Mutating a minibinder against an ArsR family regulator

The target is an ArsR family transcriptional regulator from Campylobacterales.

Target sequence: MSEECYRESSNISEVEKAKSFISDNHLEIEKESEKLALLSNSVRLKIVLLLKNFNKLCVCDIGEILEVNQSAISQHLRKLKDGGILNKSREGLTIYYFIDEVNNPDLIGLLEKIFLFKE

Starting binder sequence: MSQEEVKKEFIELLKILKEKVEYLKENADDSDKELIEKLIELLDRFEEAVKKLQKIDGDDEEIEKLEDELDDLFEEIIILISELEQKNQ

The predicted pose of the binder on its target:
Amino acid sequence: MSEECYRESSNISEVEKAKSFISDNHLEIEKESEKLALLSNSVRLKIVLLLKNFNKLCVCDIGEILEVNQSAISQHLRKLKDGGILNKSREGLTIYYFIDEVNNPDLIGLLEKIFLFKE
Amino acid sequence: MSQEEVKKEFIELLKILKEKVEYLKENADDSDKELIEKLIELLDRFEEAVKKLQKIDGDDEEIEKLEDELDDLFEEIIILISELEQKNQ
């Protein structure tokens, strides 16, 4: 027996449609896959949840809140920004981070559905 | 902010950082030497990026890219300054 599974010939057009579905959406699938991979890290997920609930925060505040050194927080924030989840703005001597809602229109809703949080 | 206001802000920020770094250099002990050397290297990179920013005119994309680099360098510098100041308490 070959490595191939049995299938009826009537399924060939559905397989070609499925192949086209994946190839047509490949870039979007990879982009969203990378975002999900970023959020699989507990510290990065906490950062995103903080920014969802408190709008904008700086490295110092996030480090104090999460009890993680500022260098590690800065590295996580850079990954989240480079991955398109966060953006930043400088106000005087402080750099604030916030969720890029334009590039992540469904992220807030997803997080609300997955997590039930007390205020 | 206009391009000229952004450029002016980074020049003022560079001045502030230079003063803070000079103070830390003068008050460093032997245990701080590696951190001070890294801080000086970061400040040199920040200054070069500010000089590069001053020469750019009208290219919004290149200016935004350089601002992002400057913000990243500034954050690294501030974190290192904070670490050094904590050691001296």

All structures and binding effects described here are computed predictions, not experimental measurements.

The first variant carries Lys15Gly, in helix 1 of the binder, and is predicted to bind about as well as the starting design. Neither the lysine nor the glycine keeps a steady contact with the target, which probably explains why removing the side chain matters so little. The starting design remains the current lead.

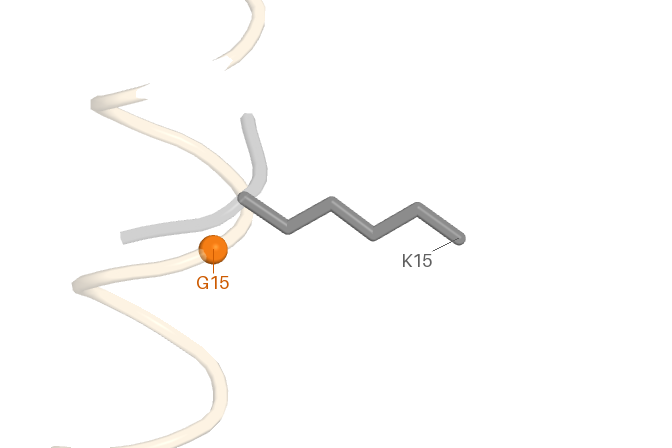
The Lys15Gly site, with the old side chain in gray and the new residue in orange; target residues, otherwise blue, are too distant to appear. The close-ups each come from a single predicted structure, whose polar contacts are dashed; some don't hold up in repeat predictions, and the text doesn't count them.

Asp72Tyr, in helix 3, is expected to enhance affinity greatly. The aspartate forms a salt bridge with target Lys88. The tyrosine instead packs against target Arg78, Asp82 and Lys88 and hydrogen-bonds to Asp82, while binder Asp71 picks up a salt bridge to Lys88. The ring thus appears to add packing surface without leaving the lysine short of acidic partners. This variant becomes the current lead.

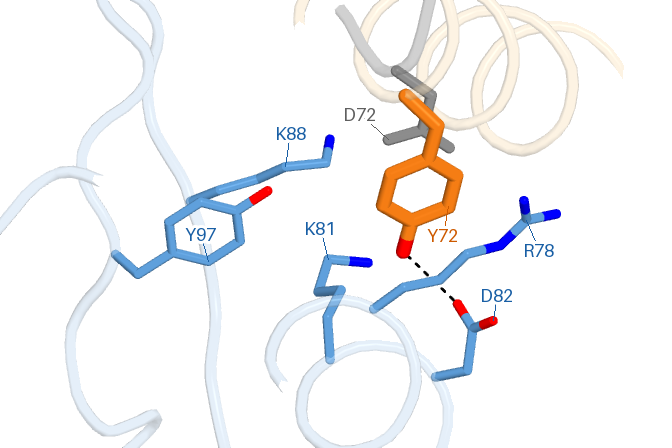
Asp72Tyr with target Arg78, Lys81, Asp82, Lys88 and Tyr97.

At the neighboring position, Asp71Glu is predicted to impair binding. The aspartate lies against target Lys88 and Ile95 and forms salt bridges with both Lys88 and Arg90. Glutamate keeps the Lys88 bridge and the Ile95 contact but loses Arg90, which also stops packing with binder Phe10. Since the charge is unchanged, the extra methylene probably spoils the geometry needed to reach both basic residues. Asp71 stays.

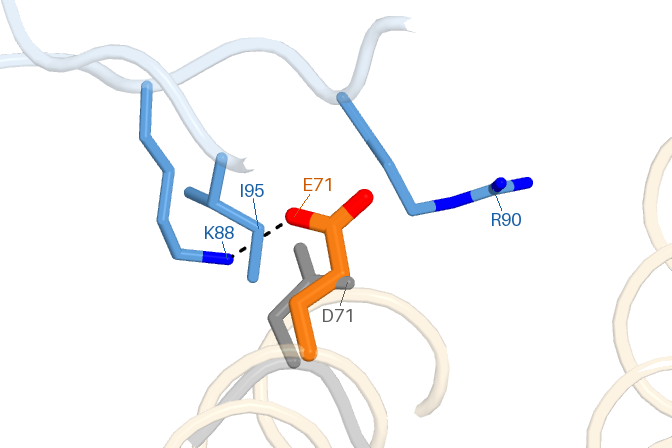
Asp71Glu with target Lys88, Arg90 and Ile95.

The helix 3 variant Phe74Lys is predicted to bind far worse than the current lead. Phenylalanine rests on Leu93 in a target loop, whereas lysine only grazes target Arg90, Gly92, Leu93 and Ile95. Binder Glu9 also loses its salt bridge to Arg90, and binder Tyr72 its hydrogen bond to target Asp82. A positive charge seems poorly suited to a nonpolar patch bordered by an arginine, and the mutation is dropped.

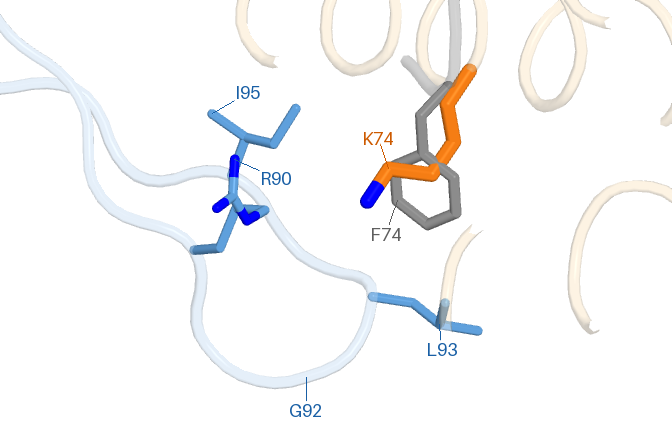
Phe74Lys with target Arg90, Gly92, Leu93 and Ile95.

Leu13Glu, in helix 1, is expected to reduce affinity sharply. The leucine only brushes target Arg90, Gly92 and Leu93, and the glutamate gains a salt bridge to Arg90, against which binder Phe74 now packs. However, binder Glu9 and Phe10 both lose their contacts with that arginine, and the hydrogen bond from binder Tyr72 to target Asp82 disappears. The new charge pair may displace more than it supplies. Leu13 is retained.

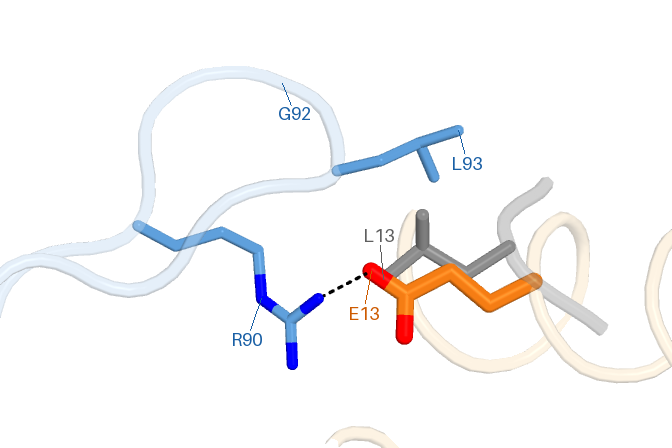
Leu13Glu with target Arg90, Gly92 and Leu93.

With Phe10Leu, also in helix 1, the design is predicted to bind worse. The phenylalanine packs against target Arg90, which the leucine scarcely reaches. A broad aromatic ring can lie along an arginine side chain, and the smaller, branched leucine probably cannot offer the same surface. The current lead is unchanged.

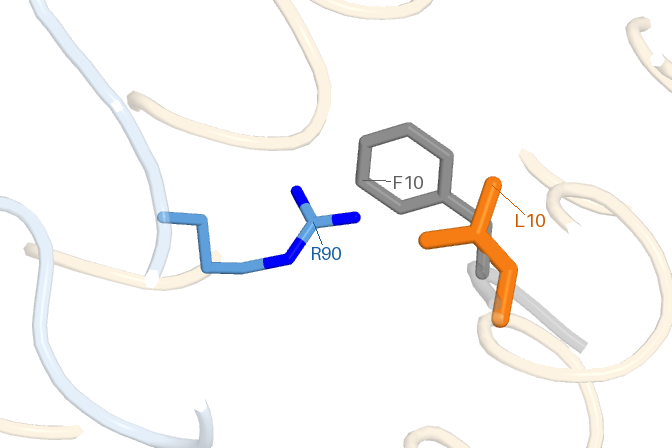
Phe10Leu beside target Arg90.

Glu76Asp, in helix 3, is predicted to improve binding. The glutamate has no lasting contact with the target, and the aspartate makes only glancing contact with target Ser74 and Gln75. A shorter acid may fit this position more comfortably, but such faint contacts do not explain the gain. The mutation joins Asp72Tyr in the current lead.

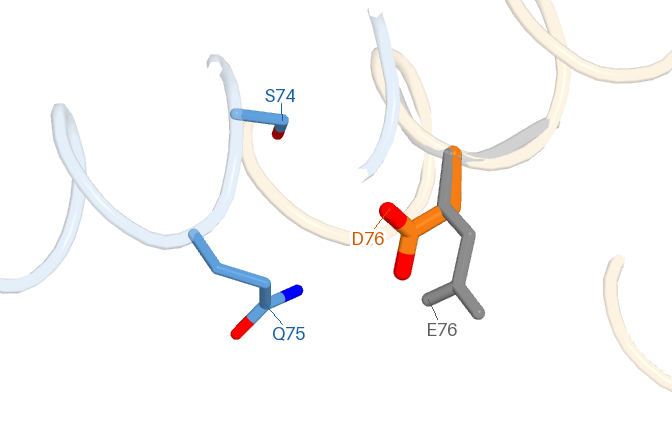
Glu76Asp with target Ser74 and Gln75.

Back in helix 1, Phe10Arg is expected to reduce affinity. A ring that packs against target Arg90 gives way to a positive charge close to that same residue. Binder Phe74 gains contact with Arg90, but binder Asp71 loses its salt bridge to it. Repulsion between the arginines plausibly adds to the cost of losing the ring, and Phe10 is kept.

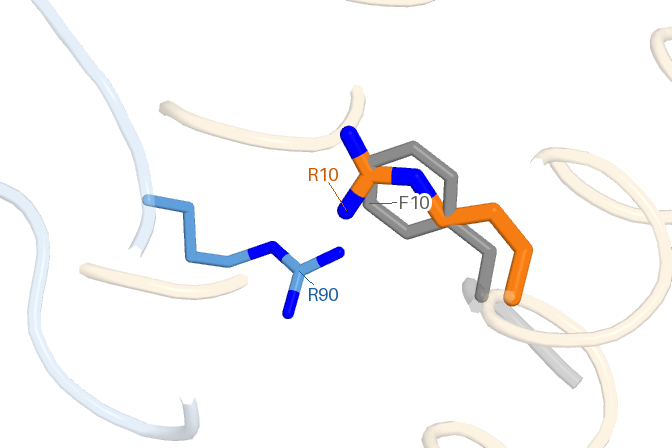
Phe10Arg beside target Arg90.

Asp68Ser, in helix 3, is predicted to impair binding severely. The aspartate forms salt bridges with target Lys81 and Lys88, while the serine makes only marginal contact with Lys88. A neutral hydroxyl cannot balance these lysines as a carboxylate does, so the lost charge is the likely cause. The variant is set aside.

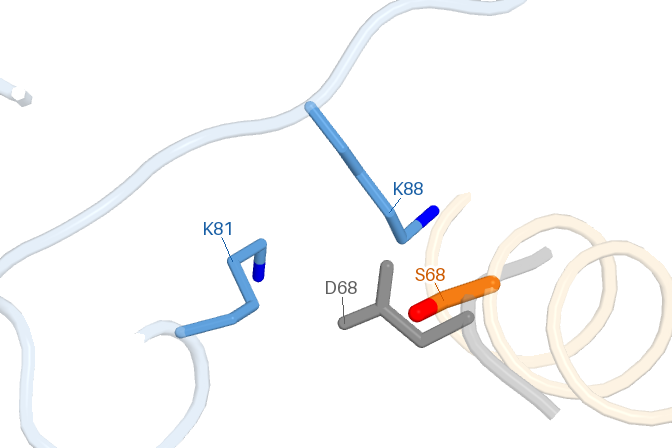
Asp68Ser with target Lys81 and Lys88.

Predicted affinity is essentially unchanged by Glu85Lys, near the end of helix 3. Neither side chain engages the target in a sustained way, which suggests why even a charge reversal is tolerated here. The current lead keeps Glu85.

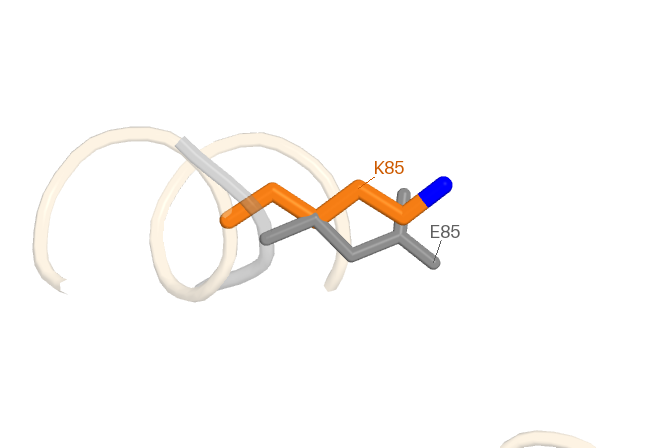
The Glu85Lys site, with no target residue near enough to be drawn.

The variant with Glu75Ala, in helix 3, is predicted to bind much worse. The glutamate packs against target Val59 and Tyr97 and hydrogen-bonds to target Ser74 and Tyr97. Alanine retains just a light touch on Ser74. The site appears to use both the length of the glutamate and its polar tip, and a methyl group replaces neither. Glu75 stays.

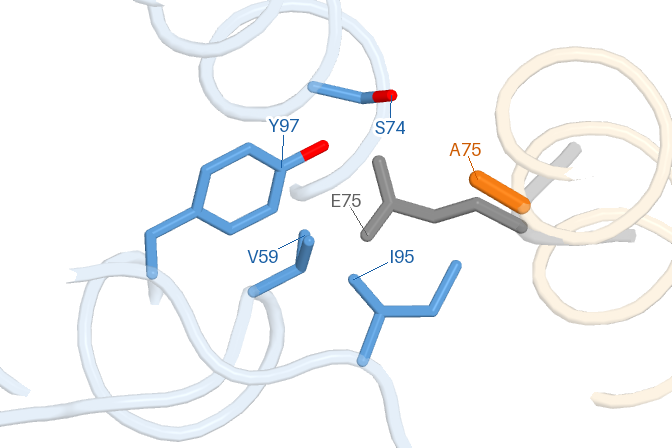
Glu75Ala with target Val59, Ser74, Ile95 and Tyr97.

One residue along, Asp76Phe is expected to reduce affinity greatly. Where the aspartate skims target Ser74 and Gln75, the phenylalanine packs against target Ser71. Meanwhile, binder Tyr72 loses its hydrogen bond to target Asp82, and binder Phe74 loses its packing with target Ile95. A bulky nonpolar ring on this polar surface may shift the helix enough to disturb its neighbors. The mutation is not carried forward.

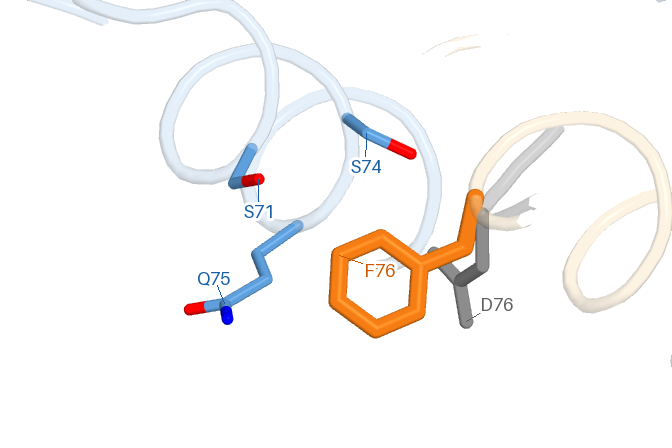
Asp76Phe with target Ser71, Ser74 and Gln75.

Ile16Ser, in helix 1, is predicted to impair binding. The isoleucine sits against target Leu93, whereas the small, polar serine makes no consistent contact. Like the result for Phe74Lys, this suggests that the leucine in the target loop is best covered by nonpolar side chains. Ile16 is retained.

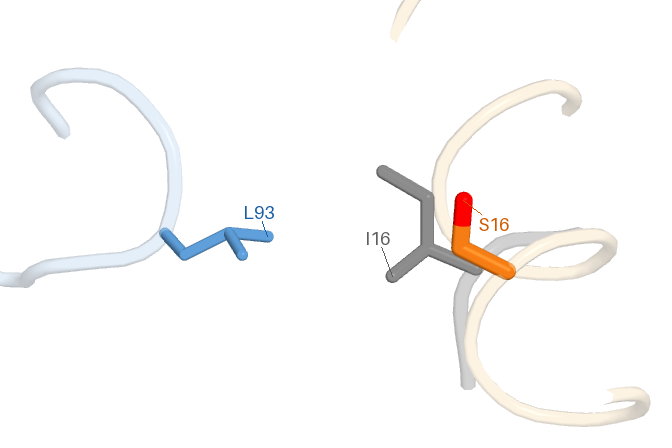
Ile16Ser beside target Leu93.

In the same helix, Glu9Met is expected to reduce affinity. The glutamate both packs against target Arg90 and forms a salt bridge with it. Methionine preserves the packing but has no charge to pair, and binder Phe74 also loses contact with target Ile95. Packing alone seems insufficient at this position, and the current lead keeps Glu9.

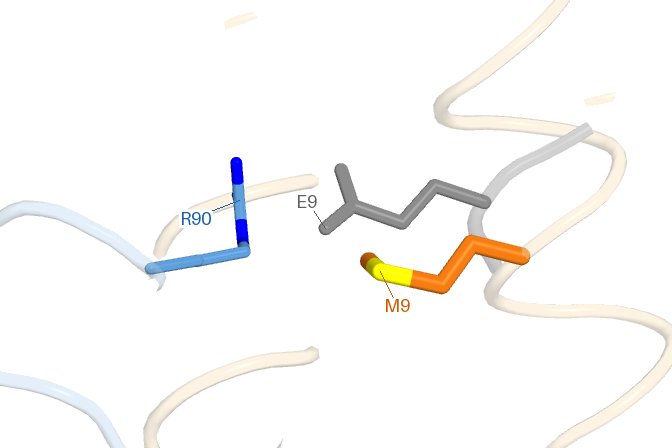
Glu9Met beside target Arg90.

With Glu75Gly in helix 3, the design is predicted to bind far worse. Glycine removes the side chain that packs with target Val59 and Tyr97 and hydrogen-bonds to Ser74 and Tyr97. This variant cannot be placed reliably on the target, so its contacts are unknown. The outcome agrees with that of Glu75Ala, and the flexibility of glycine may also weaken the helix. The mutation is discarded.

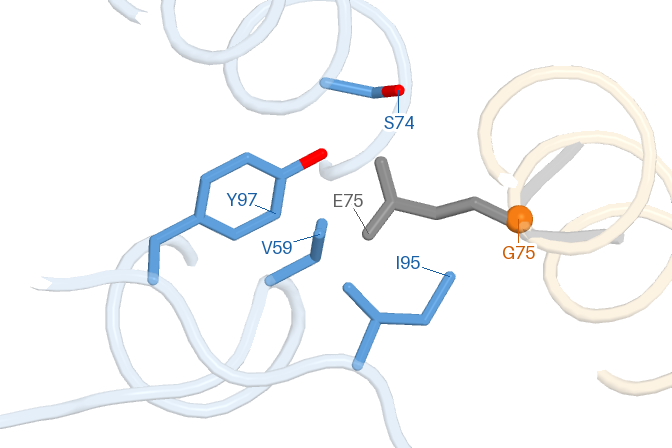
Glu75Gly with target Val59, Ser74, Ile95 and Tyr97.

Phe10Leu, now made on a current lead that includes Glu76Asp, is again predicted to impair binding. As before, the leucine hardly reaches target Arg90, against which the ring packs. This time binder Leu13 and Phe74 gain packing with the arginine, but apparently not enough to compensate. Phe10 remains.

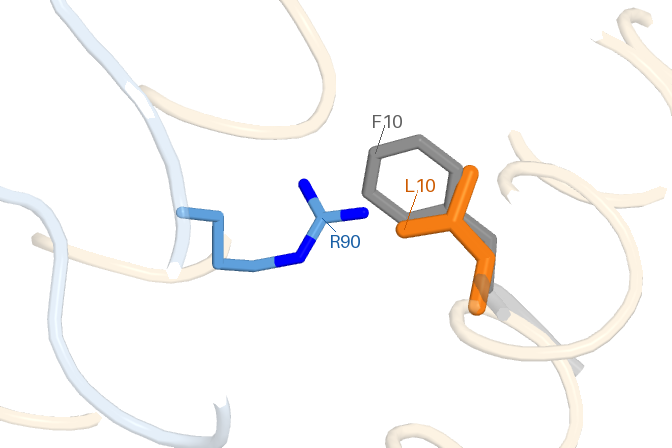
Phe10Leu in the Glu76Asp background, beside target Arg90.

Phe74Leu, in helix 3, is expected to enhance affinity. In the current lead the phenylalanine packs against target Leu93 and Ile95, while the leucine lies against Arg90 and Leu93. Binder Asp68 gains packing with target Lys88, and binder Ile78 with target Leu93. Unlike lysine, leucine keeps the position nonpolar, and its smaller size may let the helix settle closer than the ring allows. This variant becomes the current lead.

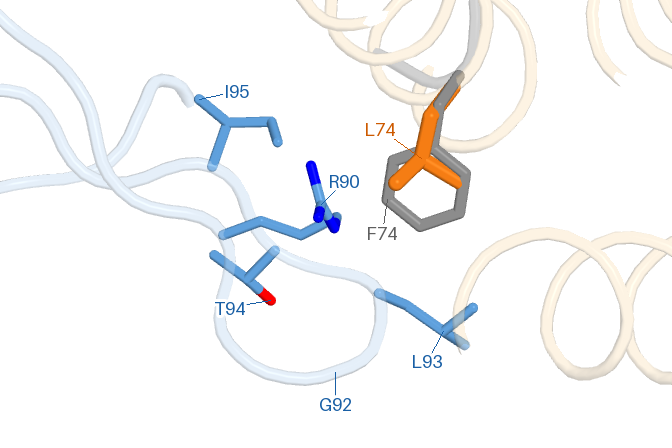
Phe74Leu with target Arg90, Gly92, Leu93, Thr94 and Ile95.

The helix 1 mutation Leu24Val is predicted to leave binding much the same. Neither residue holds a contact with the target. Binder Lys20 gains packing against target Leu93, but the added contact brings no clear computed benefit, and Leu24 is kept.

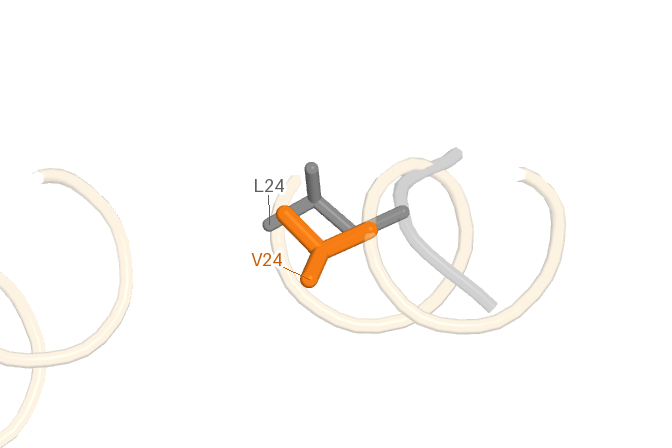
The Leu24Val site, with no target residue close enough to show.

Ile81Val, in helix 3, is expected to have little effect on affinity. The mutation trims one carbon from a side chain with no persistent target contact, and the valine makes none either. The current lead stands.

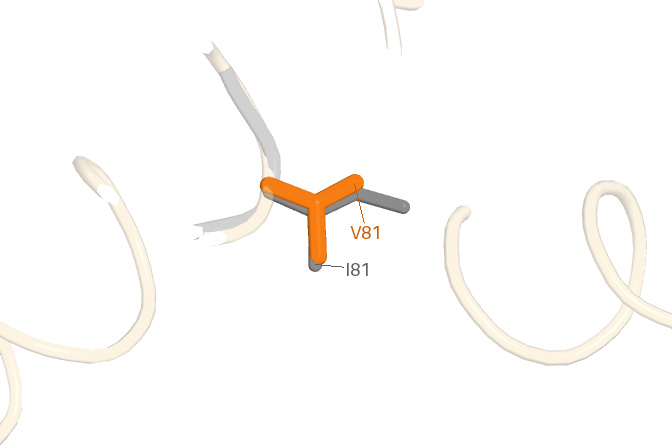
The Ile81Val site, with no target residue within drawing range.

The best design overall combines Asp72Tyr, Phe74Leu and Glu76Asp, and is predicted to bind far better than the starting design, with a confidently modelled interface.

Final binder sequence: MSQEEVKKEFIELLKILKEKVEYLKENADDSDKELIEKLIELLDRFEEAVKKLQKIDGDDEEIEKLEDELDYLLEDIIILISELEQKNQ

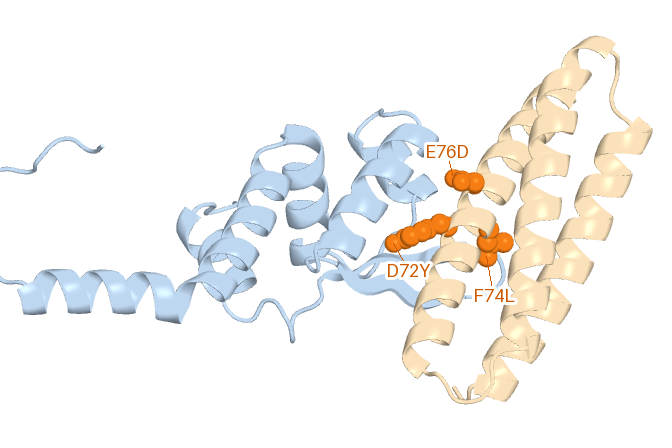
The final complex, with the target in pale blue, the binder in pale orange and the side chains from Asp72Tyr, Phe74Leu and Glu76Asp as orange spheres.

The predictions favor a binder that meets the target's basic residues with precisely placed acids, mainly from helix 3 with support from helix 1. Binder Asp68 pairs with target Lys81 and Lys88, and binder Asp71, where aspartate is preferred to glutamate, spans target Lys88 and Arg90. That arginine also takes a salt bridge from binder Glu9 and packing from the ring of binder Phe10. Binder position 75 favors a glutamate that can hydrogen-bond to target Ser74 and Tyr97, and position 76 a short aspartate, which pairs with target Arg78 in the final model.

Among these acids, the predictions favor a tyrosine at binder position 72, packed against target Arg78 and Lys88 and hydrogen-bonded to Asp82, and aliphatic side chains at positions 16 and 74 to cover target Leu93. Binder Glu67, Ile78 and Ile79 also contact target Arg90, Leu93 and Gln70, respectively, although no variant tests them.

The changes predicted to be harmful are removing the acids at binder positions 9, 68 and 75, shrinking the side chains at 10 and 16, placing positive charge at 10 or 74, and putting a bulky ring at 76. An extra acid at 13 is also disfavored, which suggests that a new salt bridge is worth having only if the contacts around it survive.